# Editing a minibinder against prephenate dehydrogenase

The binder covers a mostly helical surface of prephenate dehydrogenase from Atribacterota, where nonpolar side chains lie among histidines and acidic residues. It is 64 residues long and meets this surface with its first and third helices.

Target sequence: MFGEPGFFLTAQEHDRICALVSHLPHVIANVYASQVYEKDYSFSQLAGSSFRDFTRIAGSSPEVWLDIFLTNQAQILSFIDELEEGIRIMKEIIKSGDVDGLKAFLTKVKKLKERIDGYDSL

Starting binder: SERERFRRNIQRRLISFLFFYAKRLSLAELYRFFDRVVEREGADAEDRRFLRRKFDLYVKYYRQ

This is the structural model for those sequences.
């Protein structure tokens, strides 16, 4: 194991971390980009930097990603299940017009992002 | 198949390793890790060639 001092990870822990911070984002990016392109390719030309940033990794290196999805399947599927539940909850909150629930969720995400941004500056 | 499962287990290890270390280690160190893994797992010549082609591809991807 080659890593920072004090970090020793099992193969399973490595696979889980990779699935969460790399593999799952690529699943999301490819699924989302596929759906946008199927509706109207010209939408991507109207998009601002946010859409480009979110979808930048879509469609890259299909041979590499084929192998990644098949070799870390169990971890990826587990996180997809968790994402599906989170999306289902978000859909219900939006459908109900629950302003307080939306505020709470968005505020929590903003605070988490601020923590992550502060951590990366170290 | 057993050969496919054998290859996938090694590929998973190689991919996970490169995610963490591709930009932190020299190419020489990365390929020493590759050699160690395929030797430890008892890869035959055909599997070693297959896995080497894959590792080269993964190295290129993760070092971009």
């Amino acid at each position: 194991m080659f890593g920072e001092p004090g970090f020793f990870l099992t193969a399973q822990e490595h696979d889980r971390i990779c699935a969460l911070v790399s593999h799952l984002p690529h699943v999301i990016a490819n699924v989302y980009a596929s759906q946008v392109y199927e509706k109207d390719y010209s939408f991507s030309q109207l998009a601002g930097s946010s859409f480009r940033d979110f979808t930048r990794i879509a469609g890259s290196s299909p041979e590499v990603w084929l192998d990644i999805f098949l070799t870390n399947q169990a971890q990826i599927l587990s996180f997809i299940d968790e994402l599906e539940e989170g999306i289902r909850i978000m859909k219900e909150i939006i459908k109900s017009g629950d302003v307080d629930g939306l505020k709470a969720f968005l505020t929590k995400v903003k605070k988490l992002k601020e923590r992550i941004d502060g951590y990366d500056s170290l | 198949s057993e050969r496919e499962r054998f290859r996938r287990n090694i590929q998973r290890r190689l991919i996970s390793f490169l995610f963490f270390y591709a930009k932190r280690l020299s190419l020489a160190e990365l390929y020493r890790f590759f050699d160690r893994v395929v030797e430890r797992e008892g890869a035959d010549a055909e599997d070693r060639r297959f896995l080497r082609r894959k590792f080269d591809l993964y190295v290129k991807y993760y070092r971009q």

Every structure and outcome here is computed, and none has been checked by experiment. Each design edits the running best, beginning with the starting binder.

## I15W+F20T

In helix 1, binder I15 rests against target D67 and I68, and binder F20 against target H14, I17 and C18. Is I15W+F20T a predicted improvement or a regression in binding?

An improvement, and both edits carry forward. W15 reaches target C18, H23, I68 and N72 and hydrogen-bonds to T71, while T20 hydrogen-bonds to target H14. Binder S16 gains hydrogen bonds to target H14 and D15, and binder F19 loses target V21 and S22. A broader ring and a new polar group could each help, but their effects cannot be separated here.

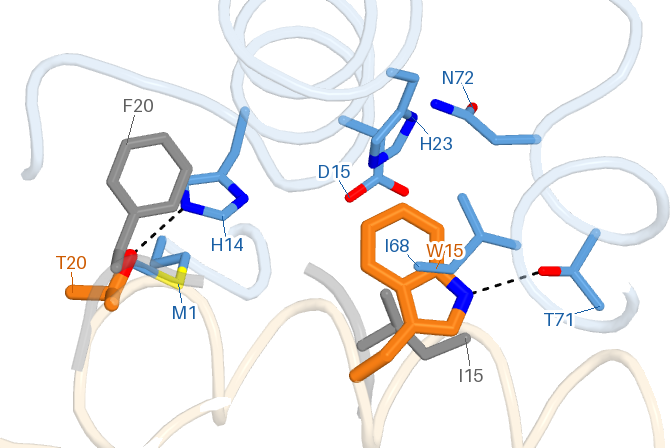
I15W+F20T with target H14, H23, I68, T71 and N72; old side chains are gray, new ones orange and target residues blue. Only one of the repeated predictions is pictured each time, with dashes for its possible hydrogen bonds; the description keeps to bonds found in a majority of the models.

## S16D+R53E

Binder S16 hydrogen-bonds to target H14 and D15, and R53, in helix 3, forms a salt bridge with target E63. Does S16D+R53E improve predicted recognition of the target?

No, it worsens sharply, and the binder cannot be placed reliably. Each edit brings a negative charge near a target acid, so repulsion is plausible at either site.

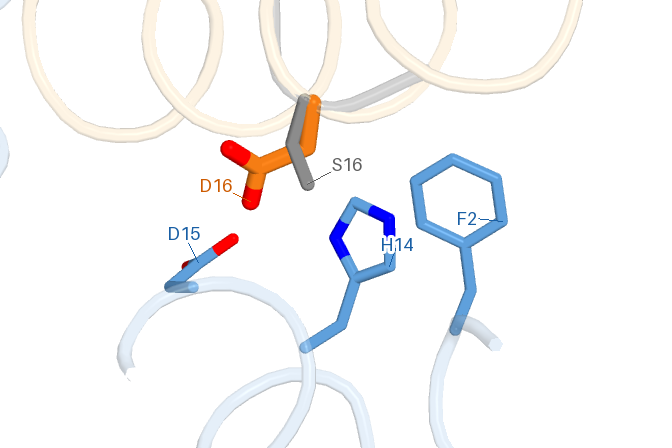
S16D, laid onto the earlier design's pose, with target F2, H14 and D15.

## S16Q

Binder S16 is a small side chain tucked beside target H14 and D15. What does S16Q alone do to the modelled strength of the complex?

It weakens it greatly, leaving the binding arrangement uncertain. Glutamine is uncharged and can hydrogen-bond, so its extra length is the likelier problem.

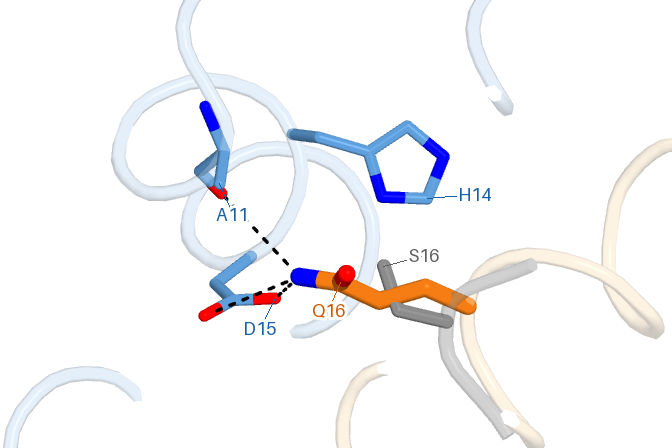
S16Q with target A11, H14 and D15.

## T20D

Binder T20 hydrogen-bonds to target H14. For predicted binding, is T20D a step up or down from the running best?

A step up, and it becomes the running best. D20 keeps that bond and also lies against target P5 and H14, although binder S16 loses its bond to target D15. A short carboxylate may be a better partner for the histidine than a hydroxyl is.

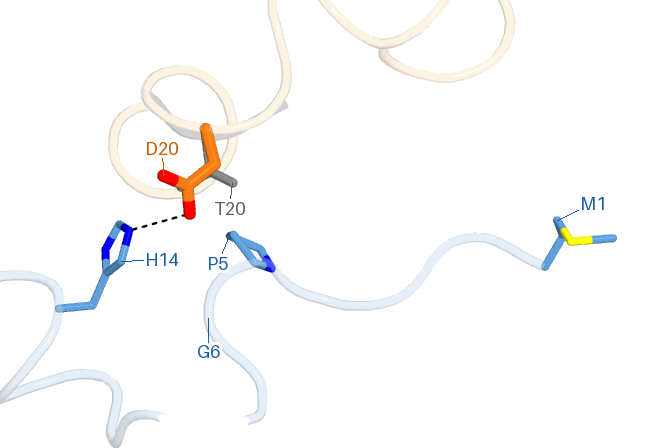
T20D with target P5, G6 and H14.

## R53N

Binder R53 pairs with the charge of target E63. Does R53N confer better recognition in the prediction?

No, recognition worsens. N53 has no lasting contact with the target, though binder S16 regains its bond to target D15. Losing a long, positive side chain near an acidic patch may be the cost.

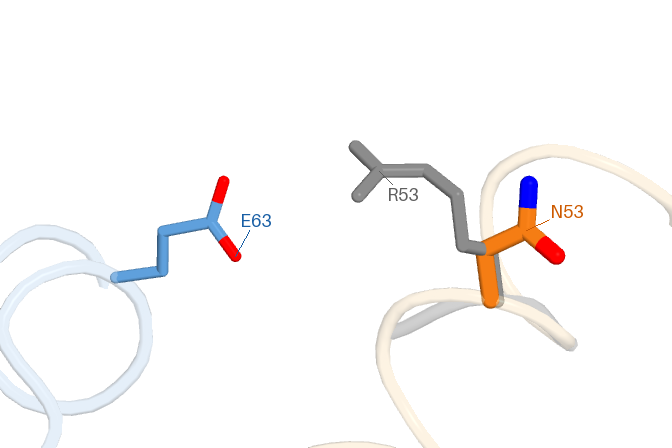
R53N with target E63.

## D20L+K54H

Binder D20 touches target P5 and hydrogen-bonds to H14, while K54, in helix 3, forms salt bridges with target E63 and D67. How does D20L+K54H affect the computed strength of the complex?

It falls steeply, and no dependable pose emerges. Leucine cannot hydrogen-bond through its side chain, and histidine is shorter than lysine and mostly neutral. Either change could be responsible.

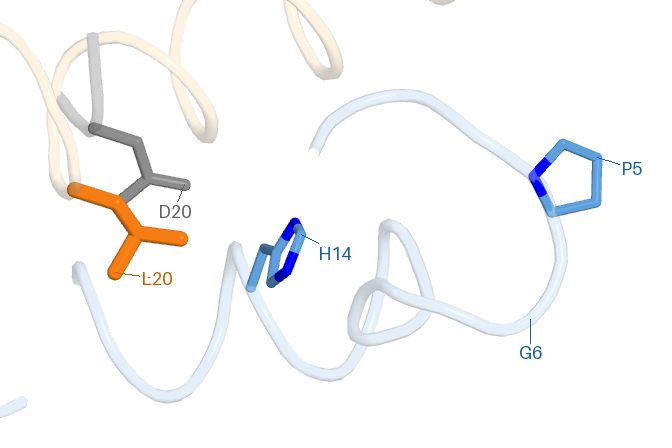
D20L with target P5, G6 and H14.

## W15I

Binder W15 spans target C18, H23, I68 and N72 and hydrogen-bonds to T71. Is W15I, which restores the starting residue, expected to be an improvement or a regression in binding?

Neither; it performs on par, and W15 stays. I15 returns to target D67 and I68, binder R12 picks up target T71, and binder R53 loses its salt bridge. The tryptophan's wider reach seems dispensable, which suggests that F20T mattered more in the earlier pair, though position 20 has since changed.

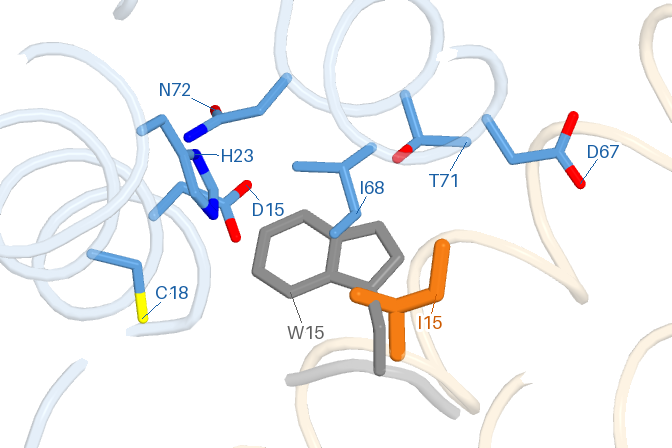
W15I with target C18, H23, D67, I68, T71 and N72.

## R12M

Binder R12, in helix 1, lies along target D15 and forms a salt bridge with it. Does R12M improve modelled recognition?

No, it becomes far worse, with no trustworthy placement of the binder. Methionine keeps much of the length but none of the charge, so the charge pairing is probably what matters.

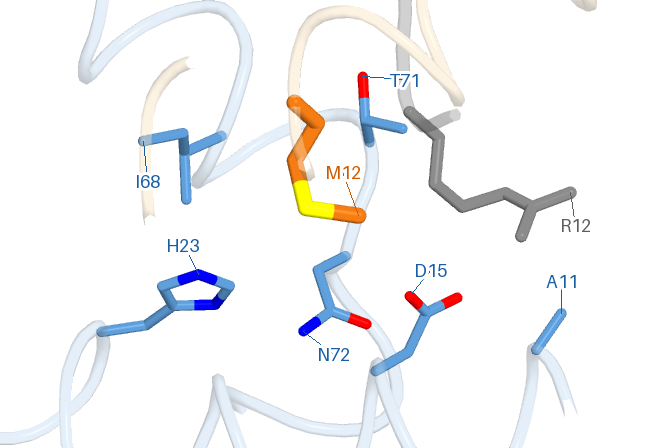
R12M with target A11, D15, T71 and N72.

## Q11M

Binder Q11, also in helix 1, hydrogen-bonds to target D67. What does Q11M do to the predicted strength of the complex?

It strengthens it, and M11 joins the running best. The methionine rests against target D67 without the hydrogen bond. Nonpolar contact may be worth more here than a bond that competes with water, though the contacts alone do not explain the gain.

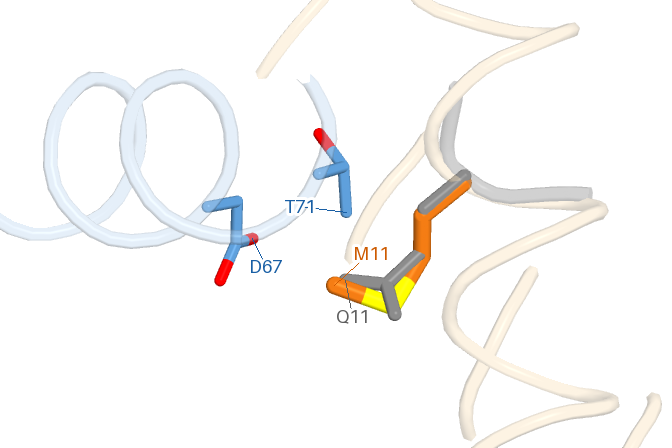
Q11M with target D67 and T71.

## S16G+Y61H

Binder S16 hydrogen-bonds to target H14. Binder Y61, late in helix 3, sits against target S61, V64 and W65 and hydrogen-bonds to H26 and W65. Does S16G+Y61H come out ahead of or behind the running best in predicted binding?

It comes out level and is not kept. G16 only grazes target H14, and binder M11 gains target T71. H61 covers the same residues as tyrosine, with hydrogen bonds to target S61 and W65. Unless the effects cancel, a very small residue suffices at 16 and another polar ring at 61.

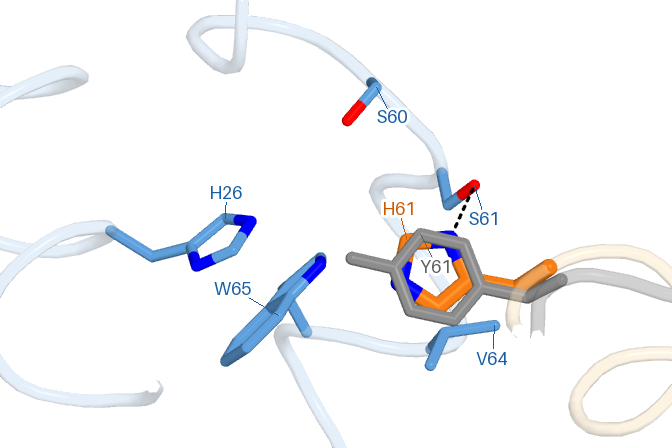
Y61H with target H26, S61, V64 and W65.

## Y58V

Binder Y58, in helix 3, lies over target V64 and D67 and hydrogen-bonds to D67. Is Y58V predicted to improve recognition?

No, recognition deteriorates badly, and the pose is no longer well defined. Valine lacks both the broad ring and the hydroxyl that appear to suit this partly nonpolar, partly acidic spot.

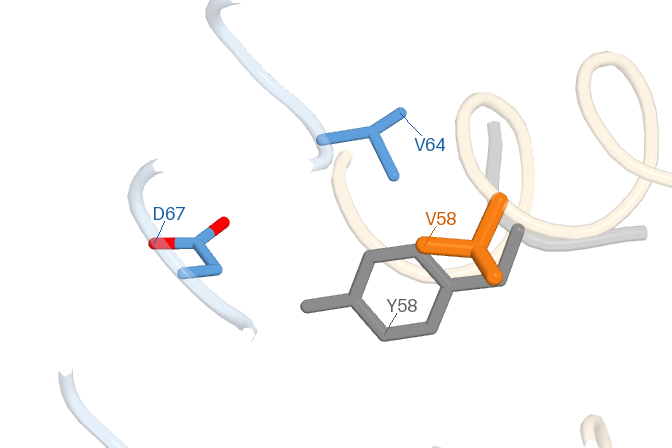
Y58V with target V64 and D67.

## K60R

Binder K60, in helix 3, makes no persistent contact with the target. What does K60R do to the modelled strength of the complex?

Nothing notable, so K60 remains. R60 also stays clear of the target, as might be expected of a like-charged swap outside the interface. Binder M11 gains target T71, and binder R53 loses its bridge to target E63, suggesting that this particular pairing is not essential.

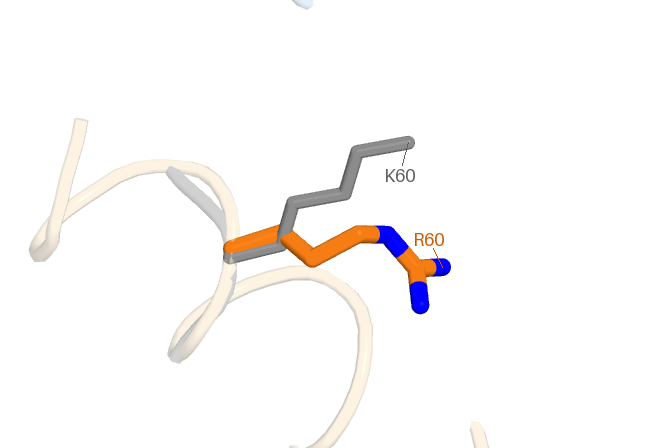
K60R, with no target residue close enough to be drawn.

## S16G+Y62F

Binder S16 hydrogen-bonds to target H14, while Y62, in helix 3, just brushes target I68. In computed binding, is S16G+Y62F an improvement or a regression?

Neither, and the running best stands. G16 makes only faint contact with target H14, as F62 does with target I68. Again binder M11 gains target T71 and binder R53 loses its bridge. Neither deleted hydroxyl appears necessary, supporting the idea that small size is what counts at 16.

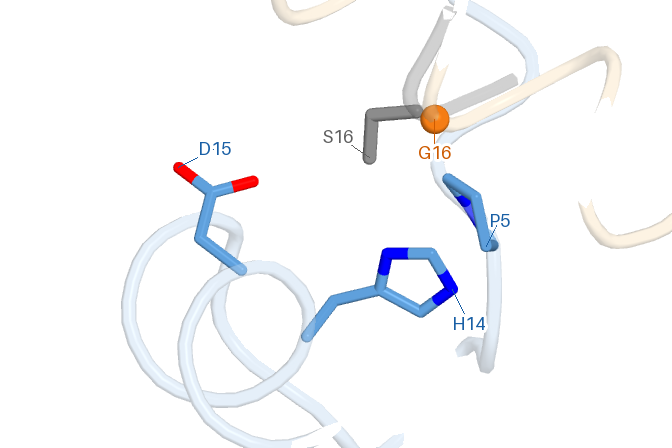
S16G with target P5, H14 and D15.

## R12V+Y58L

Binder R12 forms a salt bridge with target D15, and binder Y58 covers target V64 and hydrogen-bonds to D67. Does R12V+Y58L give better predicted recognition?

No, it is much worse, and the binder's position is unresolved. Both edits remove a polar partner for a target aspartate. Each position has already proved sensitive alone, so the loss cannot be assigned to just one.

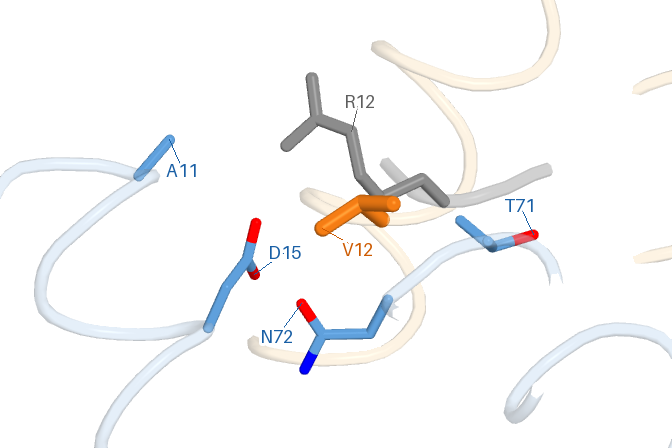
R12V with target A11, D15, T71 and N72.

## D47S

Binder D47, in helix 3, has no sustained contact with the target. How does D47S change the expected strength of the complex?

Hardly at all, and it is not carried forward. S47 does not engage the target either, so this charge probably has little bearing on the interface.

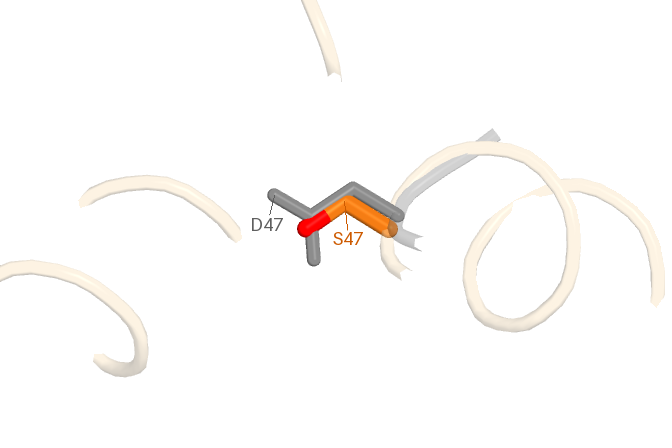
D47S, with no target residue close enough to be drawn.

## Y58E

Binder Y58 sets its ring against target V64 and its hydroxyl toward D67. Is Y58E an improvement or a regression in predicted binding?

A large regression, without a convincing pose. Glutamate loses the ring and would put a negative charge beside target D67. Since uncharged valine also fares badly, repulsion is unlikely to be the whole explanation.

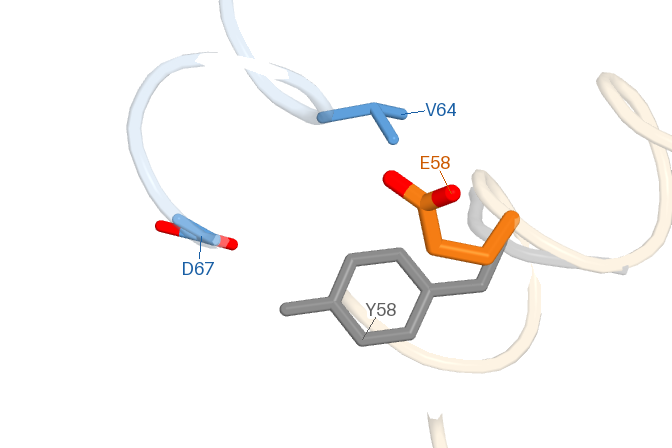
Y58E, laid onto the earlier design's pose, with target V64 and D67.

## D20F

Binder D20 touches and hydrogen-bonds to target H14. Does D20F, a return to the starting residue, improve computed recognition?

No, recognition drops a long way. F20 lies against target H14 and C18, and binder F19 regains target S22, but the hydrogen bond is gone. This site seems to value a short polar partner for the histidine above nonpolar bulk.

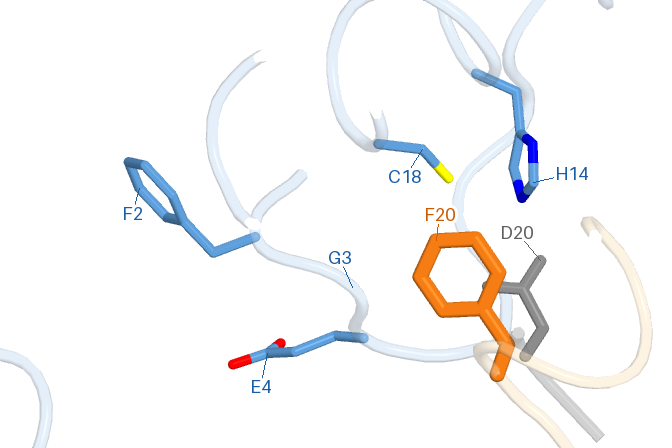
D20F with target F2, G3, E4, H14 and C18.

## R8N

Binder R8, early in helix 1, leans on target T71. What does R8N do to the predicted strength of the complex?

Nothing notable, and R8 stays. N8 still touches target T71, while binder M11 loses its contact with target D67. Position 8 apparently needs neither length nor charge.

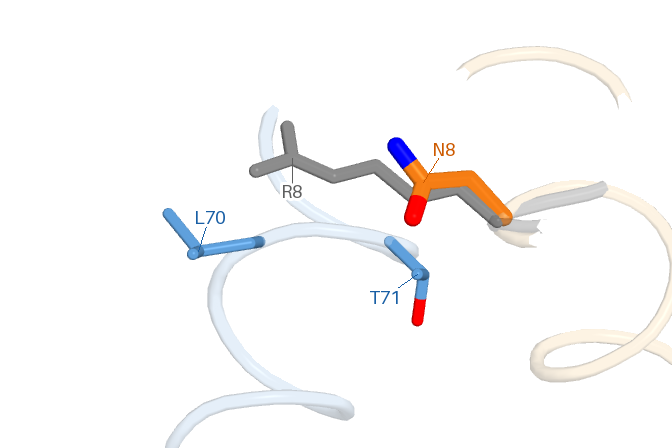
R8N with target L70 and T71.

## The overall best design

The best design carries Q11M+I15W+F20D relative to the start, reaching D20 by way of threonine. Its predicted binding is far better than the starting binder's, and its interface is modelled with confidence.

Final binder: SERERFRRNIMRRLWSFLFDYAKRLSLAELYRFFDRVVEREGADAEDRRFLRRKFDLYVKYYRQ

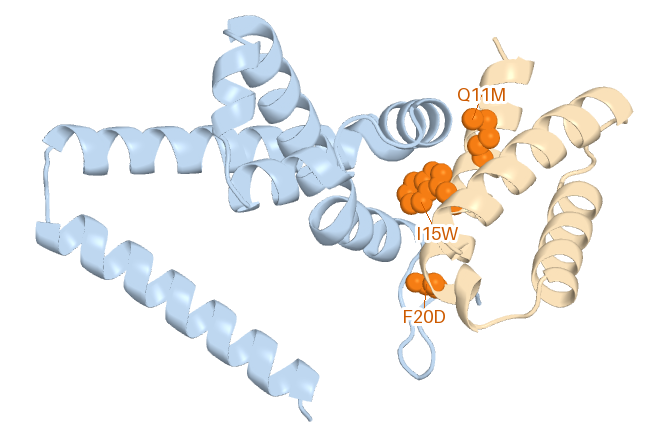
The whole final complex, with the target pale blue, the binder pale orange and side chains that differ from the start as orange spheres.

## What this target wants from a binder

On binder helix 1, the predictions favor arginine at 12 against target D15, a short polar residue at 20 against target H14, ideally aspartate, and methionine over glutamine at 11. Position 16 does well with serine or glycine, and 15 accepts tryptophan or isoleucine.

On helix 3, they favor tyrosine at 58 over target V64 and D67, and arginine over asparagine at 53, although its salt bridge comes and goes. Binder K54 bridges target E63 and D67 and seems worth keeping, but is never edited alone. A polar ring, tyrosine or probably histidine, suits 61 beside target W65. Binder positions 8, 47, 60 and 62 tolerate the edits tried.

The predictions argue against a longer side chain at 16, nonpolar residues at 12 or 20, replacing the tyrosine at 58, and new negative charges facing the target's acids.